# Mutations in a nanobody against Paenibacillus glyoxalase

The target was glyoxalase from Paenibacillus: MPDLNERTNKLYIKHAVGSRMLLDVSGTQKPFELAECPRGWSFVIEQVDAETVQQLKGCARDLNIFYFVEQPGHPVHKRWFYDKDIPQLHHNAETGCLTIEIDSMMEYNNEKV

The starting binder was this nanobody, numbered sequentially along its chain: QVQLQESGGGLVQAGGSLRLSCAASERIFSIYALGWYRQAPGKEREFVATILPNGKTDYADSVKGRFTISRDNAKNTVYLQMNSLKPEDTAVYYCAAADPDDLGRPDYWGQGTQVTVSS

Predicted starting complex, target first:
Amino acid sequence: MPDLNERTNKLYIKHAVGSRMLLDVSGTQKPFELAECPRGWSFVIEQVDAETVQQLKGCARDLNIFYFVEQPGHPVHKRWFYDKDIPQLHHNAETGCLTIEIDSMMEYNNEKV
Amino acid sequence: QVQLQESGGGLVQAGGSLRLSCAASERIFSIYALGWYRQAPGKEREFVATILPNGKTDYADSVKGRFTISRDNAKNTVYLQMNSLKPEDTAVYYCAAADPDDLGRPDYWGQGTQVTVSS
């Protein structure tokens, strides 16, 4: 593959107040899976410890999930995922997998005026 | 080209109310979080309130319960309703637009509108 087509995937889970970073999976070799589901969208994130999961559940009403795709020569493709009520979080403590289901998404980019 | 235009500032007595308006371009209004910052003489600019495109809001502790931010999608306008005003609220109020991912670093600023609260 040419280096000009190399994509960088960044997934951030942030608190809505002040955009505080709660989980950053960018730079991992096995970052995450995103799929459509009946509720909307499902993220499966590997190797999330139980303390982090409890933190996320404790502020579930305030979670913002940002998925950015960066590619040289292209505007950053930004997707903002959020839930109109409370996202559904399920953690498998044996595998460390965290599943997050949310119902809303907004695509955007920062086009210069 | 003007991206954000504030209005509604003025002189008011303590305990009074004012409503500030921020008209935004259609593109900014549709994708950016819109909010208000203020700067009193000799002080640094401080966060007041923000509203995201999905309607979620946040407020500085000093204004919670007194100020309400809202948006009017038909007019591409955000409002800051300021009630129970105190002399400490005296400042230039700036409308600001930030990426929802990075609310602390606005990309666009208005020119500001003066709010003066007399005792």
């Amino acid at each position: 593959m040419p280096d000009l087509n190399e994509r960088t995937n960044k997934l951030y889970i942030k608190h809505a107040v002040g955009s505080r970073m709660l989980l950053d999976v960018s730079g991992t070799q096995k970052p995450f899976e995103l799929a459509e589901c009946p509720r909307g969208w499902s993220f499966v994130i590997e190797q999330v410890d139980a303390e982090t999961v409890q933190q996320l559940k404790g502020c579930a009403r305030d979670l913002n999930i940002f998925y950015f795709v960066e590619q040289p020569g292209h505007p950053v493709h930004k997707r903002w995922f959020y839930d109109k009520d409370i996202p559904q979080l399920h953690h498998n403590a044996e595998t460390g997998c965290l599943t997050i289901e949310i119902d809303s998404m907004m695509e955007y980019n920062n086009e210069k005026v | 080209q003007v991206q954000l235009q504030e209005s509604g500032g003025g002189l008011v007595q303590a305990g009074g109310s004012l409503r500030l308006s921020c008209a935004a371009s259609e593109r900014i209004f549709s994708i950016y979080a819109l909010g208000w910052y203020r700067q009193a003489p000799g002080k640094e600019r401080e966060f007041v309130a923000t509203i995201l495109p999905n309607g979620k809001t946040d407020y500085a502790d000093s204004v919670k319960g007194r100020f309400t931010i809202s948006r009017d999608n038909a007019k591409n306008t955000v409002y800051l309703q300021m009630n129970s005003l105190k002399p400490e609220d005296t400042a230039v109020y700036y409308c600001a637009a930030a990426d929802p991912d990075d609310l602390g670093r606005p990309d666009y600023w208005g020119q500001g509108t003066q709010v003066t609260v007399s005792s």

All structures and binding outcomes here were computed rather than measured.

1. The first candidate carried Asp58Arg in the binder's CDR2, where the aspartate rested against target Val17. Predicted binding was essentially unchanged, and the starting design remained the parent. The arginine lay against the same valine, while binder Asp101 lost its salt bridge to target Lys14. Contact with a nonpolar loop residue probably offered little reason to prefer either charge.

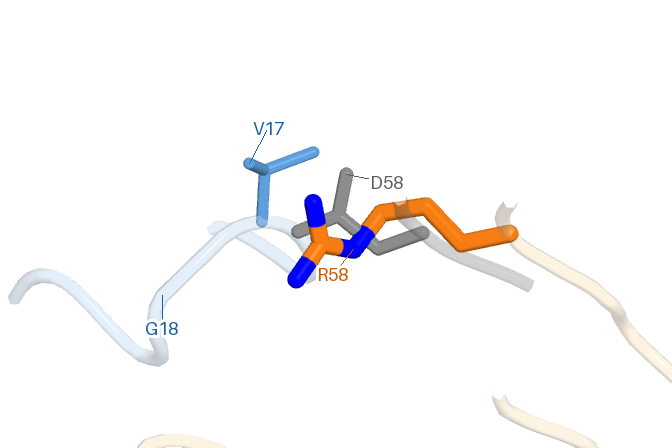
Asp58Arg, with the old side chain in gray, the new one in orange, and target Val17 and Gly18 in blue. The close-ups each come from a single predicted structure, whose polar contacts are dashed; the discussion ignores those that don't recur across predictions.

2. Ile31Val and Tyr32Phe in CDR1 came together with Pro53Lys and Lys56Gly in CDR2. Ile31 had touched target Met106 and Tyr108, and Pro53 target Trp80; Tyr32 had hydrogen-bonded to target Asn110, and Lys56 to the backbone of target Arg61. The set was computed to be unfavorable. Val31 no longer reached Met106, Phe32 met Asn110 without a hydrogen bond, and Gly56 made no lasting contact. Lys53 spanned Trp80 and Met106, but binder Leu52 came away from Trp80. These losses plausibly outweighed new contacts near the target's C terminus, though no single mutation could be blamed.

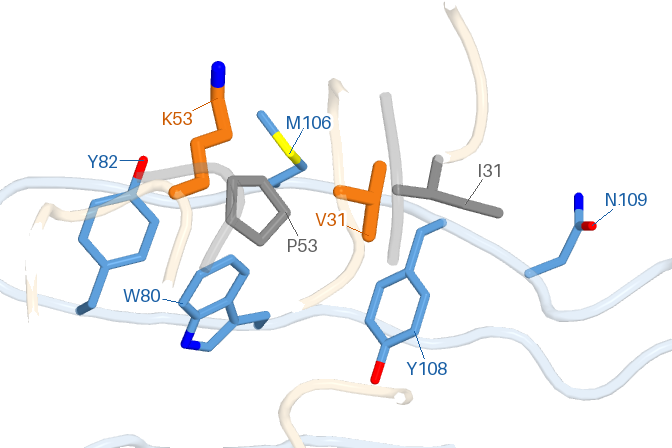
Ile31Val and Pro53Lys with target Trp80, Tyr82, Met106, Tyr108 and Asn109.

3. Ser30Phe put an aromatic ring at a CDR1 position that only grazed target Met106. It was predicted to diminish binding. The ring engaged Met106 no better than serine had, and neighboring binder Ile31 lost its contact with that methionine, although CDR3 gained contacts at target Gly18 and Ser19. The added bulk may have disturbed how CDR1 sat.

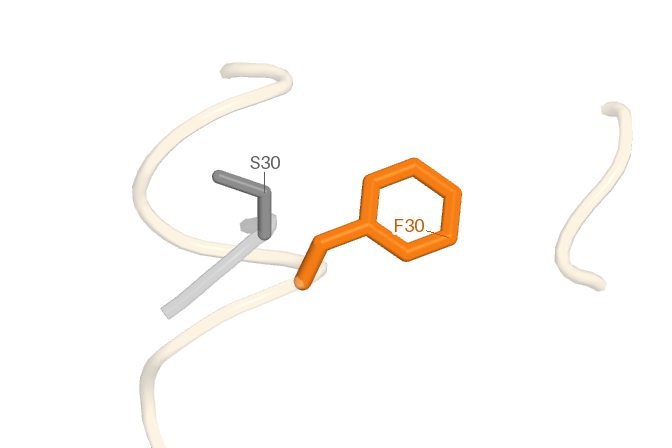
Ser30Phe, with no target residue near enough to be drawn.

4. Asp101Glu lengthened an acidic side chain in CDR3. The aspartate had formed a salt bridge with target Lys14, lain against target Phe66 and Phe68, and hydrogen-bonded through its backbone to target Lys14 and Ser19. This mutation was computed to be favorable, and the candidate became the parent. Glu101 kept the phenylalanine contacts and its bonds to Lys14, and now also nestled against that lysine and target Tyr12, though the Ser19 bond was absent. The extra methylene probably let it cover more of this aromatic surface while still pairing its charge.

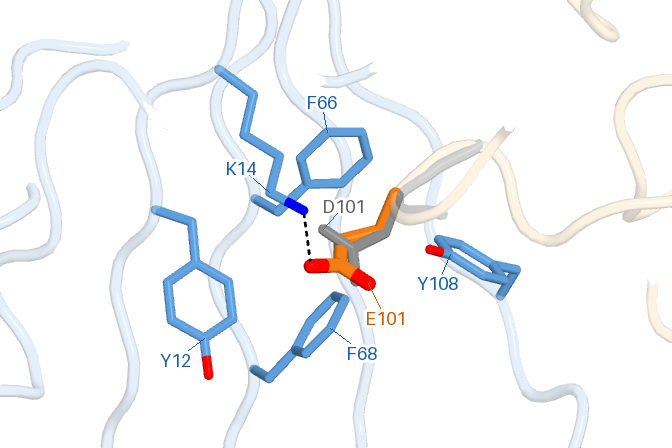
Asp101Glu among target Tyr12, Lys14, Phe66, Phe68 and Tyr108.

5. Asp99Val replaced a CDR3 carboxylate that had paired with target Lys78 and hydrogen-bonded to target Tyr108 and Asn110. Binding was predicted to diminish. Valine merely touched Asn110, and binder Glu101 turned toward Lys78 and Tyr108, leaving target Tyr12 and its salt bridge with target Lys14. This suggested that Asp99 had satisfied a polar site that could otherwise draw the glutamate away.

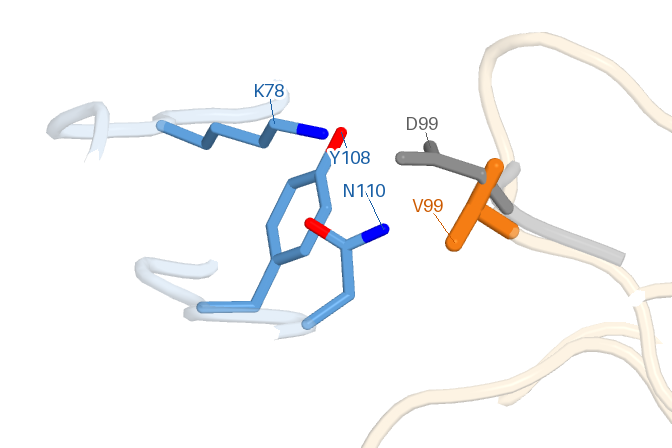
Asp99Val beside target Lys78, Tyr108 and Asn110.

6. The next candidate combined Arg27Glu, Leu52Val, Asn54Thr and Asp107Asn. In CDR1, Arg27 had touched target Asn110 and bonded to the backbone of target Glu111. Leu52 and Asn54 had lain against target Trp80, the latter also against target Tyr82, and Asp107 in CDR3 had formed a salt bridge with target Lys112. The combination was computed to be unfavorable. Thr54 preserved its contacts, but Val52 and Asn107 disengaged, and Glu27 only brushed target Lys112 and Val113. Shorter reach toward Trp80 and the lost polar interactions could both have contributed.

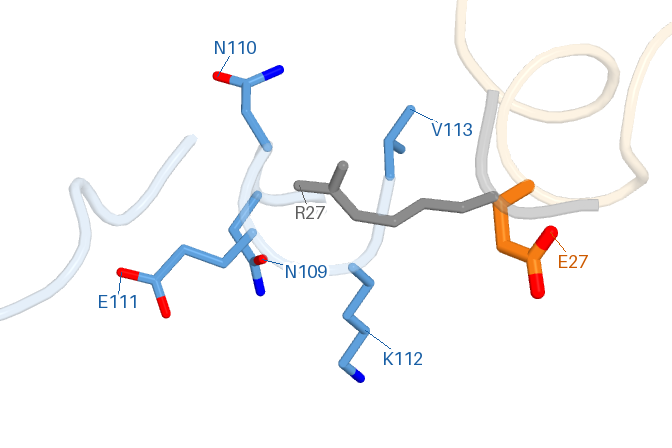
Arg27Glu with the target segment from Asn109 to Val113.

7. Pro100Leu altered the CDR3 residue seated against target Phe66, Trp80 and Tyr108. It was predicted to boost binding and was carried forward alongside Glu101. Leucine touched the same aromatic residues, so new partners did not explain the gain. A larger, more flexible hydrophobic side chain may simply have filled the space among the rings better.

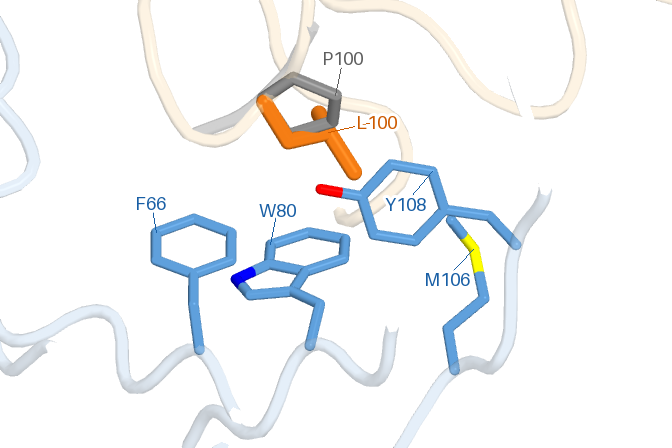
Pro100Leu with target Phe66, Trp80, Met106 and Tyr108.

8. Lys56Arg exchanged basic residues in CDR2. In this parent, the lysine touched target Ala16, bonded to the backbone of target Arg61 and formed a salt bridge with target Asp62. The exchange was computed to be neutral and was not kept. Arginine lost the Ala16 contact but reproduced the polar interactions, as expected of another long, positive side chain.

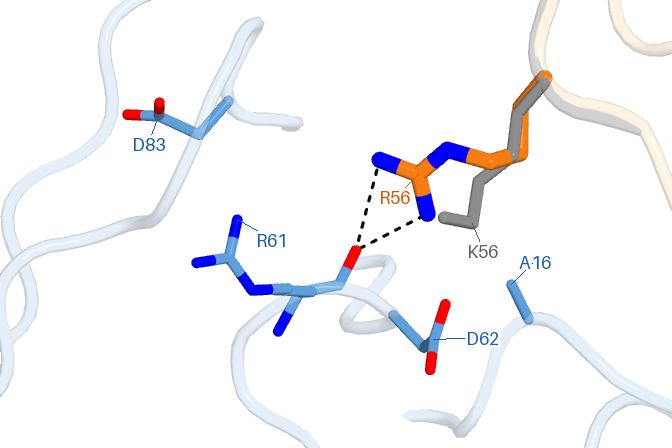
Lys56Arg near target Ala16, Arg61, Asp62 and Asp83.

9. Asp58Thr removed the charge from the binder residue next to target Val17. Predicted binding hardly moved, leaving the parent in place. Threonine made the same contact, consistent with a position that tolerated quite different side chains.

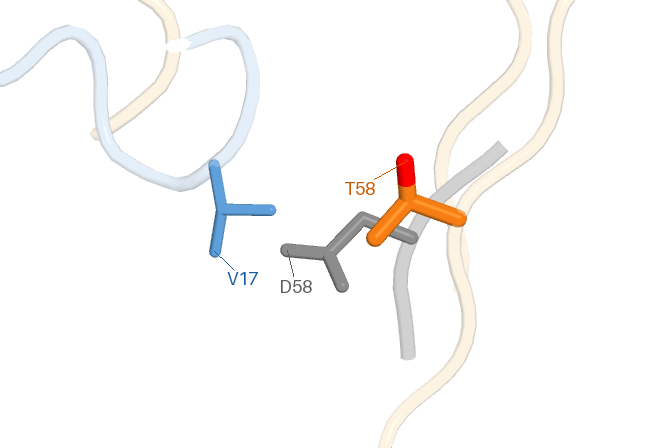
Asp58Thr beside target Val17.

10. Asp58Tyr, Leu100Ile, Glu101Asp and Asp107Leu were introduced together. Asp58 had touched target Val17 and Asp107 target Lys112, while Leu100 and Glu101 covered the aromatic surface, the glutamate pairing with target Lys14. The result was computed to be strongly unfavorable. Ile100 lost target Phe66, and Asp101 left target Tyr12 and paired with target Lys78 instead of Lys14, as binder Asp99 lost its own bridge to Lys78. Tyr58 shifted to target Ala16 and Asp62, binder Lys56 lost its bridge to Asp62, and Leu107 found no stable partner. Disturbing CDR2 and CDR3 at once may explain the size of the drop.

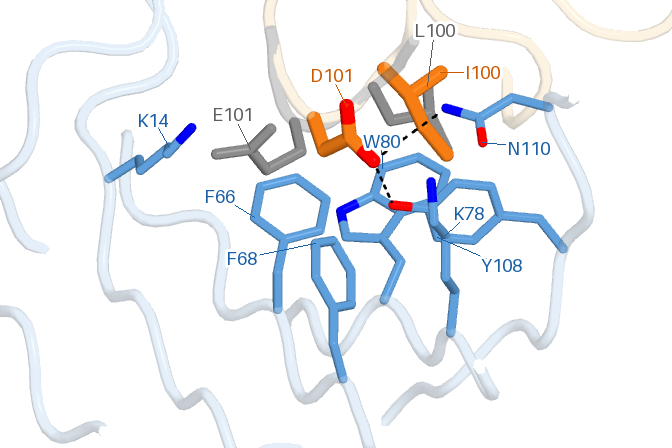
Glu101Asp and Leu100Ile with target Lys14, Phe66, Phe68, Lys78, Trp80 and Tyr108.

11. Another candidate carried Arg27Asn, Asp58Val, Glu101Phe and Leu103Arg. Arg27 had bonded to the backbone of target Asn109, Asp58 had touched target Val17, Glu101 had paired with target Lys14, and Leu103 in CDR3 had held target Ser19 through packing and a backbone hydrogen bond. These mutations were predicted to diminish binding sharply. Phe101 kept the glutamate's neighbors but could form no salt bridge, and Asn27 disengaged. Val58 and Arg103 reached target Ala16, yet other CDR1 contacts thinned and binder Asp99 lost its bridge to target Lys78. The missing charge pairs were a plausible cause, though their effect was not isolated.

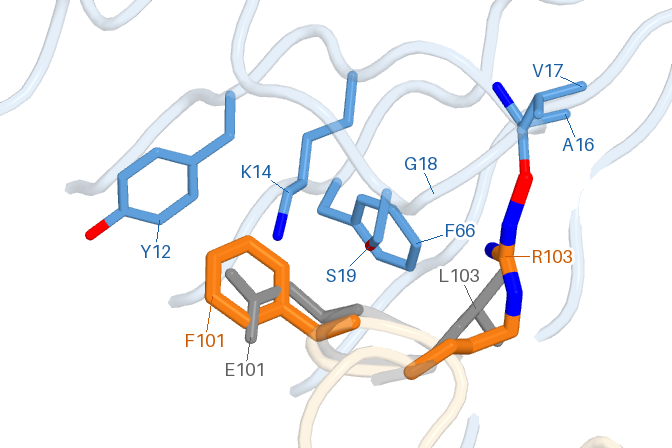
Glu101Phe and Leu103Arg with target Tyr12, Lys14, Ala16 through Ser19, and Phe66.

12. Leu103Tyr changed only the binder residue lying against target Ser19. It was computed to make little difference, and the parent stood. Tyr103 hydrogen-bonded to the backbone of target Ala16, Gly18 and Ser19, and binder Asp58 gained a bond to the Gly18 backbone. Such bonds may have done little more than replace those the loop would make with water.

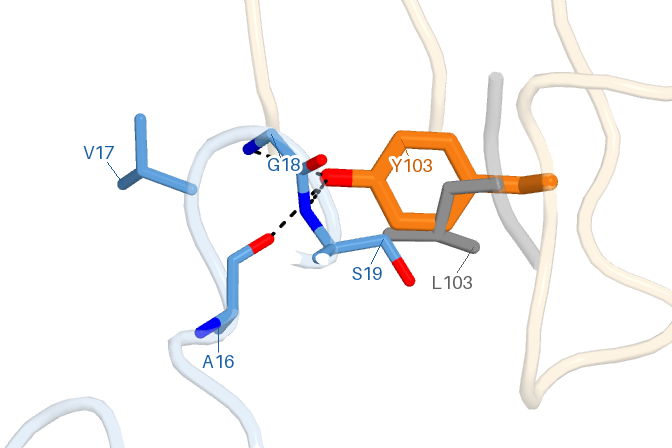
Leu103Tyr alongside target Ala16, Val17, Gly18 and Ser19.

13. Lys56Phe substituted a ring for the lysine that contacted target Ala16, Arg61 and Asp62. Binding was predicted to stay about level, so the lysine was retained. Phenylalanine kept only the Ala16 contact. The lost hydrogen bond and salt bridge were apparently worth little, or were offset by nonpolar packing.

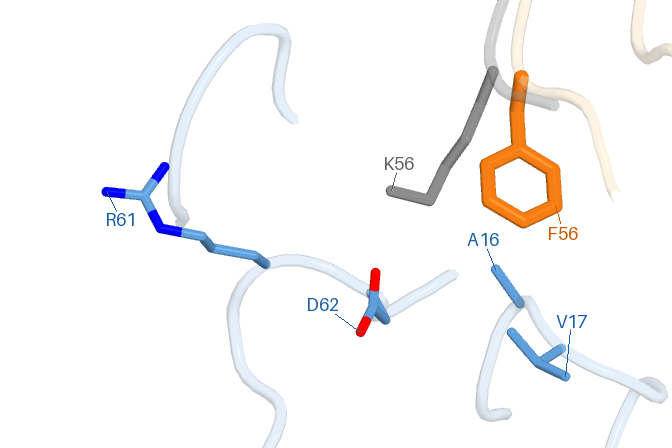
Lys56Phe near target Ala16, Val17, Arg61 and Asp62.

14. Leu100Ile, Glu101Asp, Arg105Glu and Asp107Ser all fell in CDR3. Leu100 and Glu101 had occupied the aromatic surface by target Lys14, Arg105 had no regular partner, and Asp107 had touched target Lys112. This candidate was computed to be unfavorable. Ile100 kept leucine's partners, Glu105 remained unengaged, and Ser107 only skimmed Lys112. As in candidate 10, Asp101 left target Tyr12 and the Lys14 salt bridge for target Lys78 and Tyr108, taking over bonds from binder Asp99. Together with candidate 4, this pointed to the shorter acid as a likely contributor.

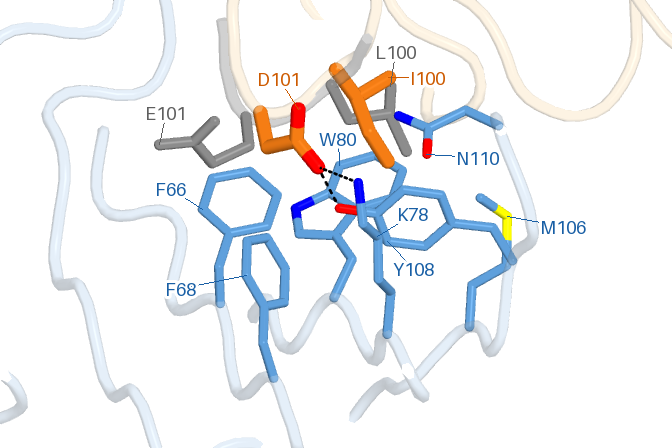
Glu101Asp and Leu100Ile among target Phe66, Phe68, Lys78, Trp80, Met106 and Tyr108.

15. Ser30Asn placed an amide at the CDR1 position on the fringe of target Met106. No appreciable change in binding was predicted, and serine stayed. Asparagine's contact was equally marginal. The position seemed to accept a small polar residue more readily than the bulky phenylalanine.

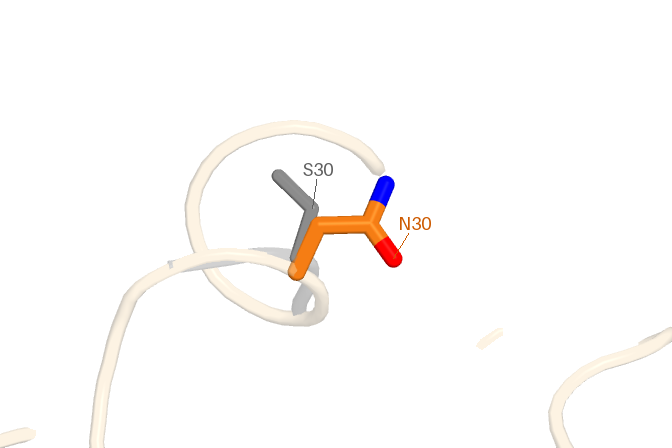
Ser30Asn, with no target residue within drawing distance.

16. Tyr32Leu, Asp102Gln, Leu103His and Tyr108Gln were combined in the binder. Tyr32 had leaned on target Asn110 and bonded to its backbone, Leu103 had held target Ser19, and Asp102 and the binder's own Tyr108 had grazed target Ser19 and Lys112, respectively. Binding was predicted to diminish greatly. Leu32 scarcely reached Asn110, binder Ile31 lost that residue, and binder Arg27 lost its bond to target Asn109. His103 kept Ser19 and added target Ala16, while Gln102 stayed peripheral and Gln108 had no lasting contact. A loosened CDR1 was the most evident explanation, although the other mutations may have shared in the loss.

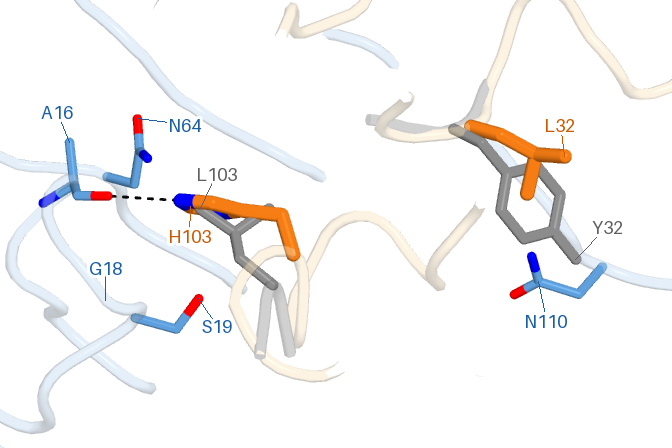
Leu103His and Tyr32Leu with target Ala16, Gly18, Ser19, Asn64 and Asn110.

17. Leu52Met and Asp58Arg in CDR2 were joined by Ala98His and Asp102Asn in CDR3. Leu52 had touched target Trp80 and Asp58 target Val17; Ala98 had no consistent contact, and Asp102 only brushed target Ser19. The set was predicted to boost binding, making this candidate the parent. Met52 stayed on Trp80, and Arg58 kept Val17 while adding a salt bridge to target Asp62. His98 and Asn102 gained no contacts. Binder Leu103 shifted its packing from Ser19 to target Ala16, and binder Asp99 lost its bonds to target Lys78 and Tyr108. The new bridge may have helped, but Asp58Arg alone had been neutral in the starting design and had not formed it, so the credit belonged to the set.

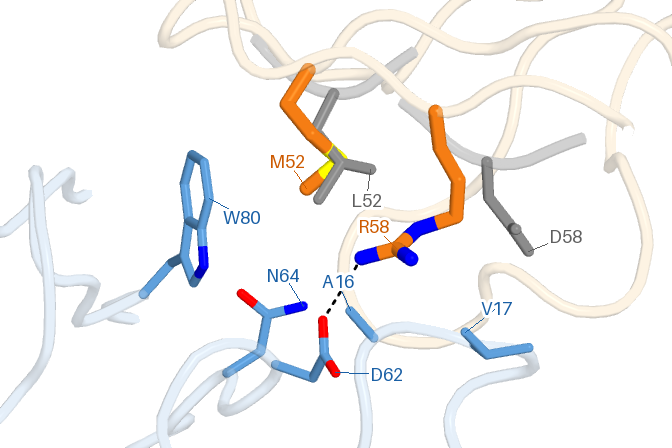
Asp58Arg and Leu52Met with target Ala16, Val17, Asp62, Asn64 and Trp80.

18. Lys56Arg was tried on the new parent, whose lysine hydrogen-bonded to the backbone of target Asp83. Its computed effect was negligible, and it was not adopted. Arginine made the same bond, suggesting that either donor served equally well.

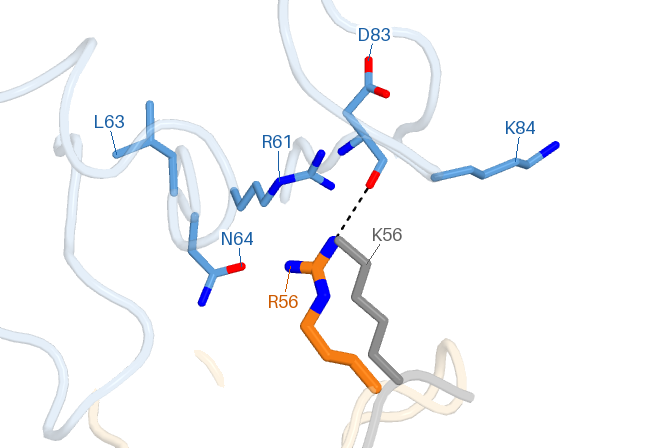
Lys56Arg near target Arg61, Leu63, Asn64, Asp83 and Lys84.

The best design overall was candidate 17, predicted to bind far better than the start. It carried Leu52Met, Asp58Arg, Ala98His, Pro100Leu, Asp101Glu and Asp102Asn: QVQLQESGGGLVQAGGSLRLSCAASERIFSIYALGWYRQAPGKEREFVATIMPNGKTRYADSVKGRFTISRDNAKNTVYLQMNSLKPEDTAVYYCAAHDLENLGRPDYWGQGTQVTVSS

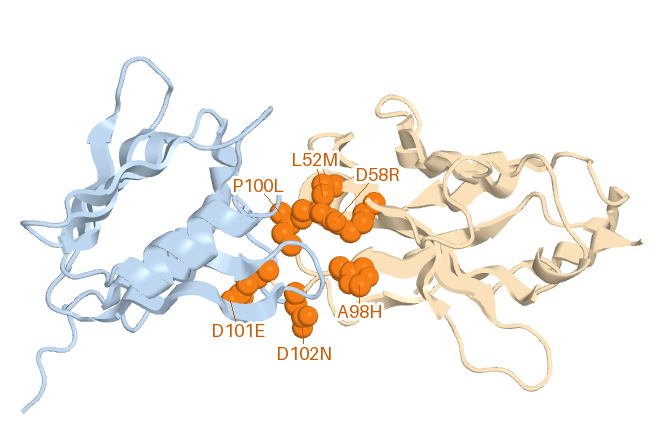
The final complex, with the target in pale blue, the binder in pale orange, and side chains that differ from the start as orange spheres.

The predictions favored a binder whose CDR3 covered the target's aromatic surface. The clearest preferences, each shown by a single mutation, were leucine at binder position 100, against target Phe66, Trp80 and Tyr108, and glutamate at 101, long enough to lie across target Tyr12, Phe66 and Phe68 while pairing with Lys14. Binder position 99 did better with aspartate than with valine, although its bridge to target Lys78 proved dispensable.

Around that center, the favored design kept binder Met52, Pro53 and Asn54 against target Trp80, binder Ile31 and Tyr32 against target Asn110, and the backbone of binder Leu103 bonded to target Ser19. Binder Arg58 paired with target Asp62, but was favored only as part of a set. Single substitutions at binder positions 56, 58 and 103 changed little. The predictions argued against a bulky ring at binder position 30, against shortening the acid at 101 and, on the weaker evidence of combined mutations, against removing that charge or trimming the side chains that reached target Trp80 and Asn110.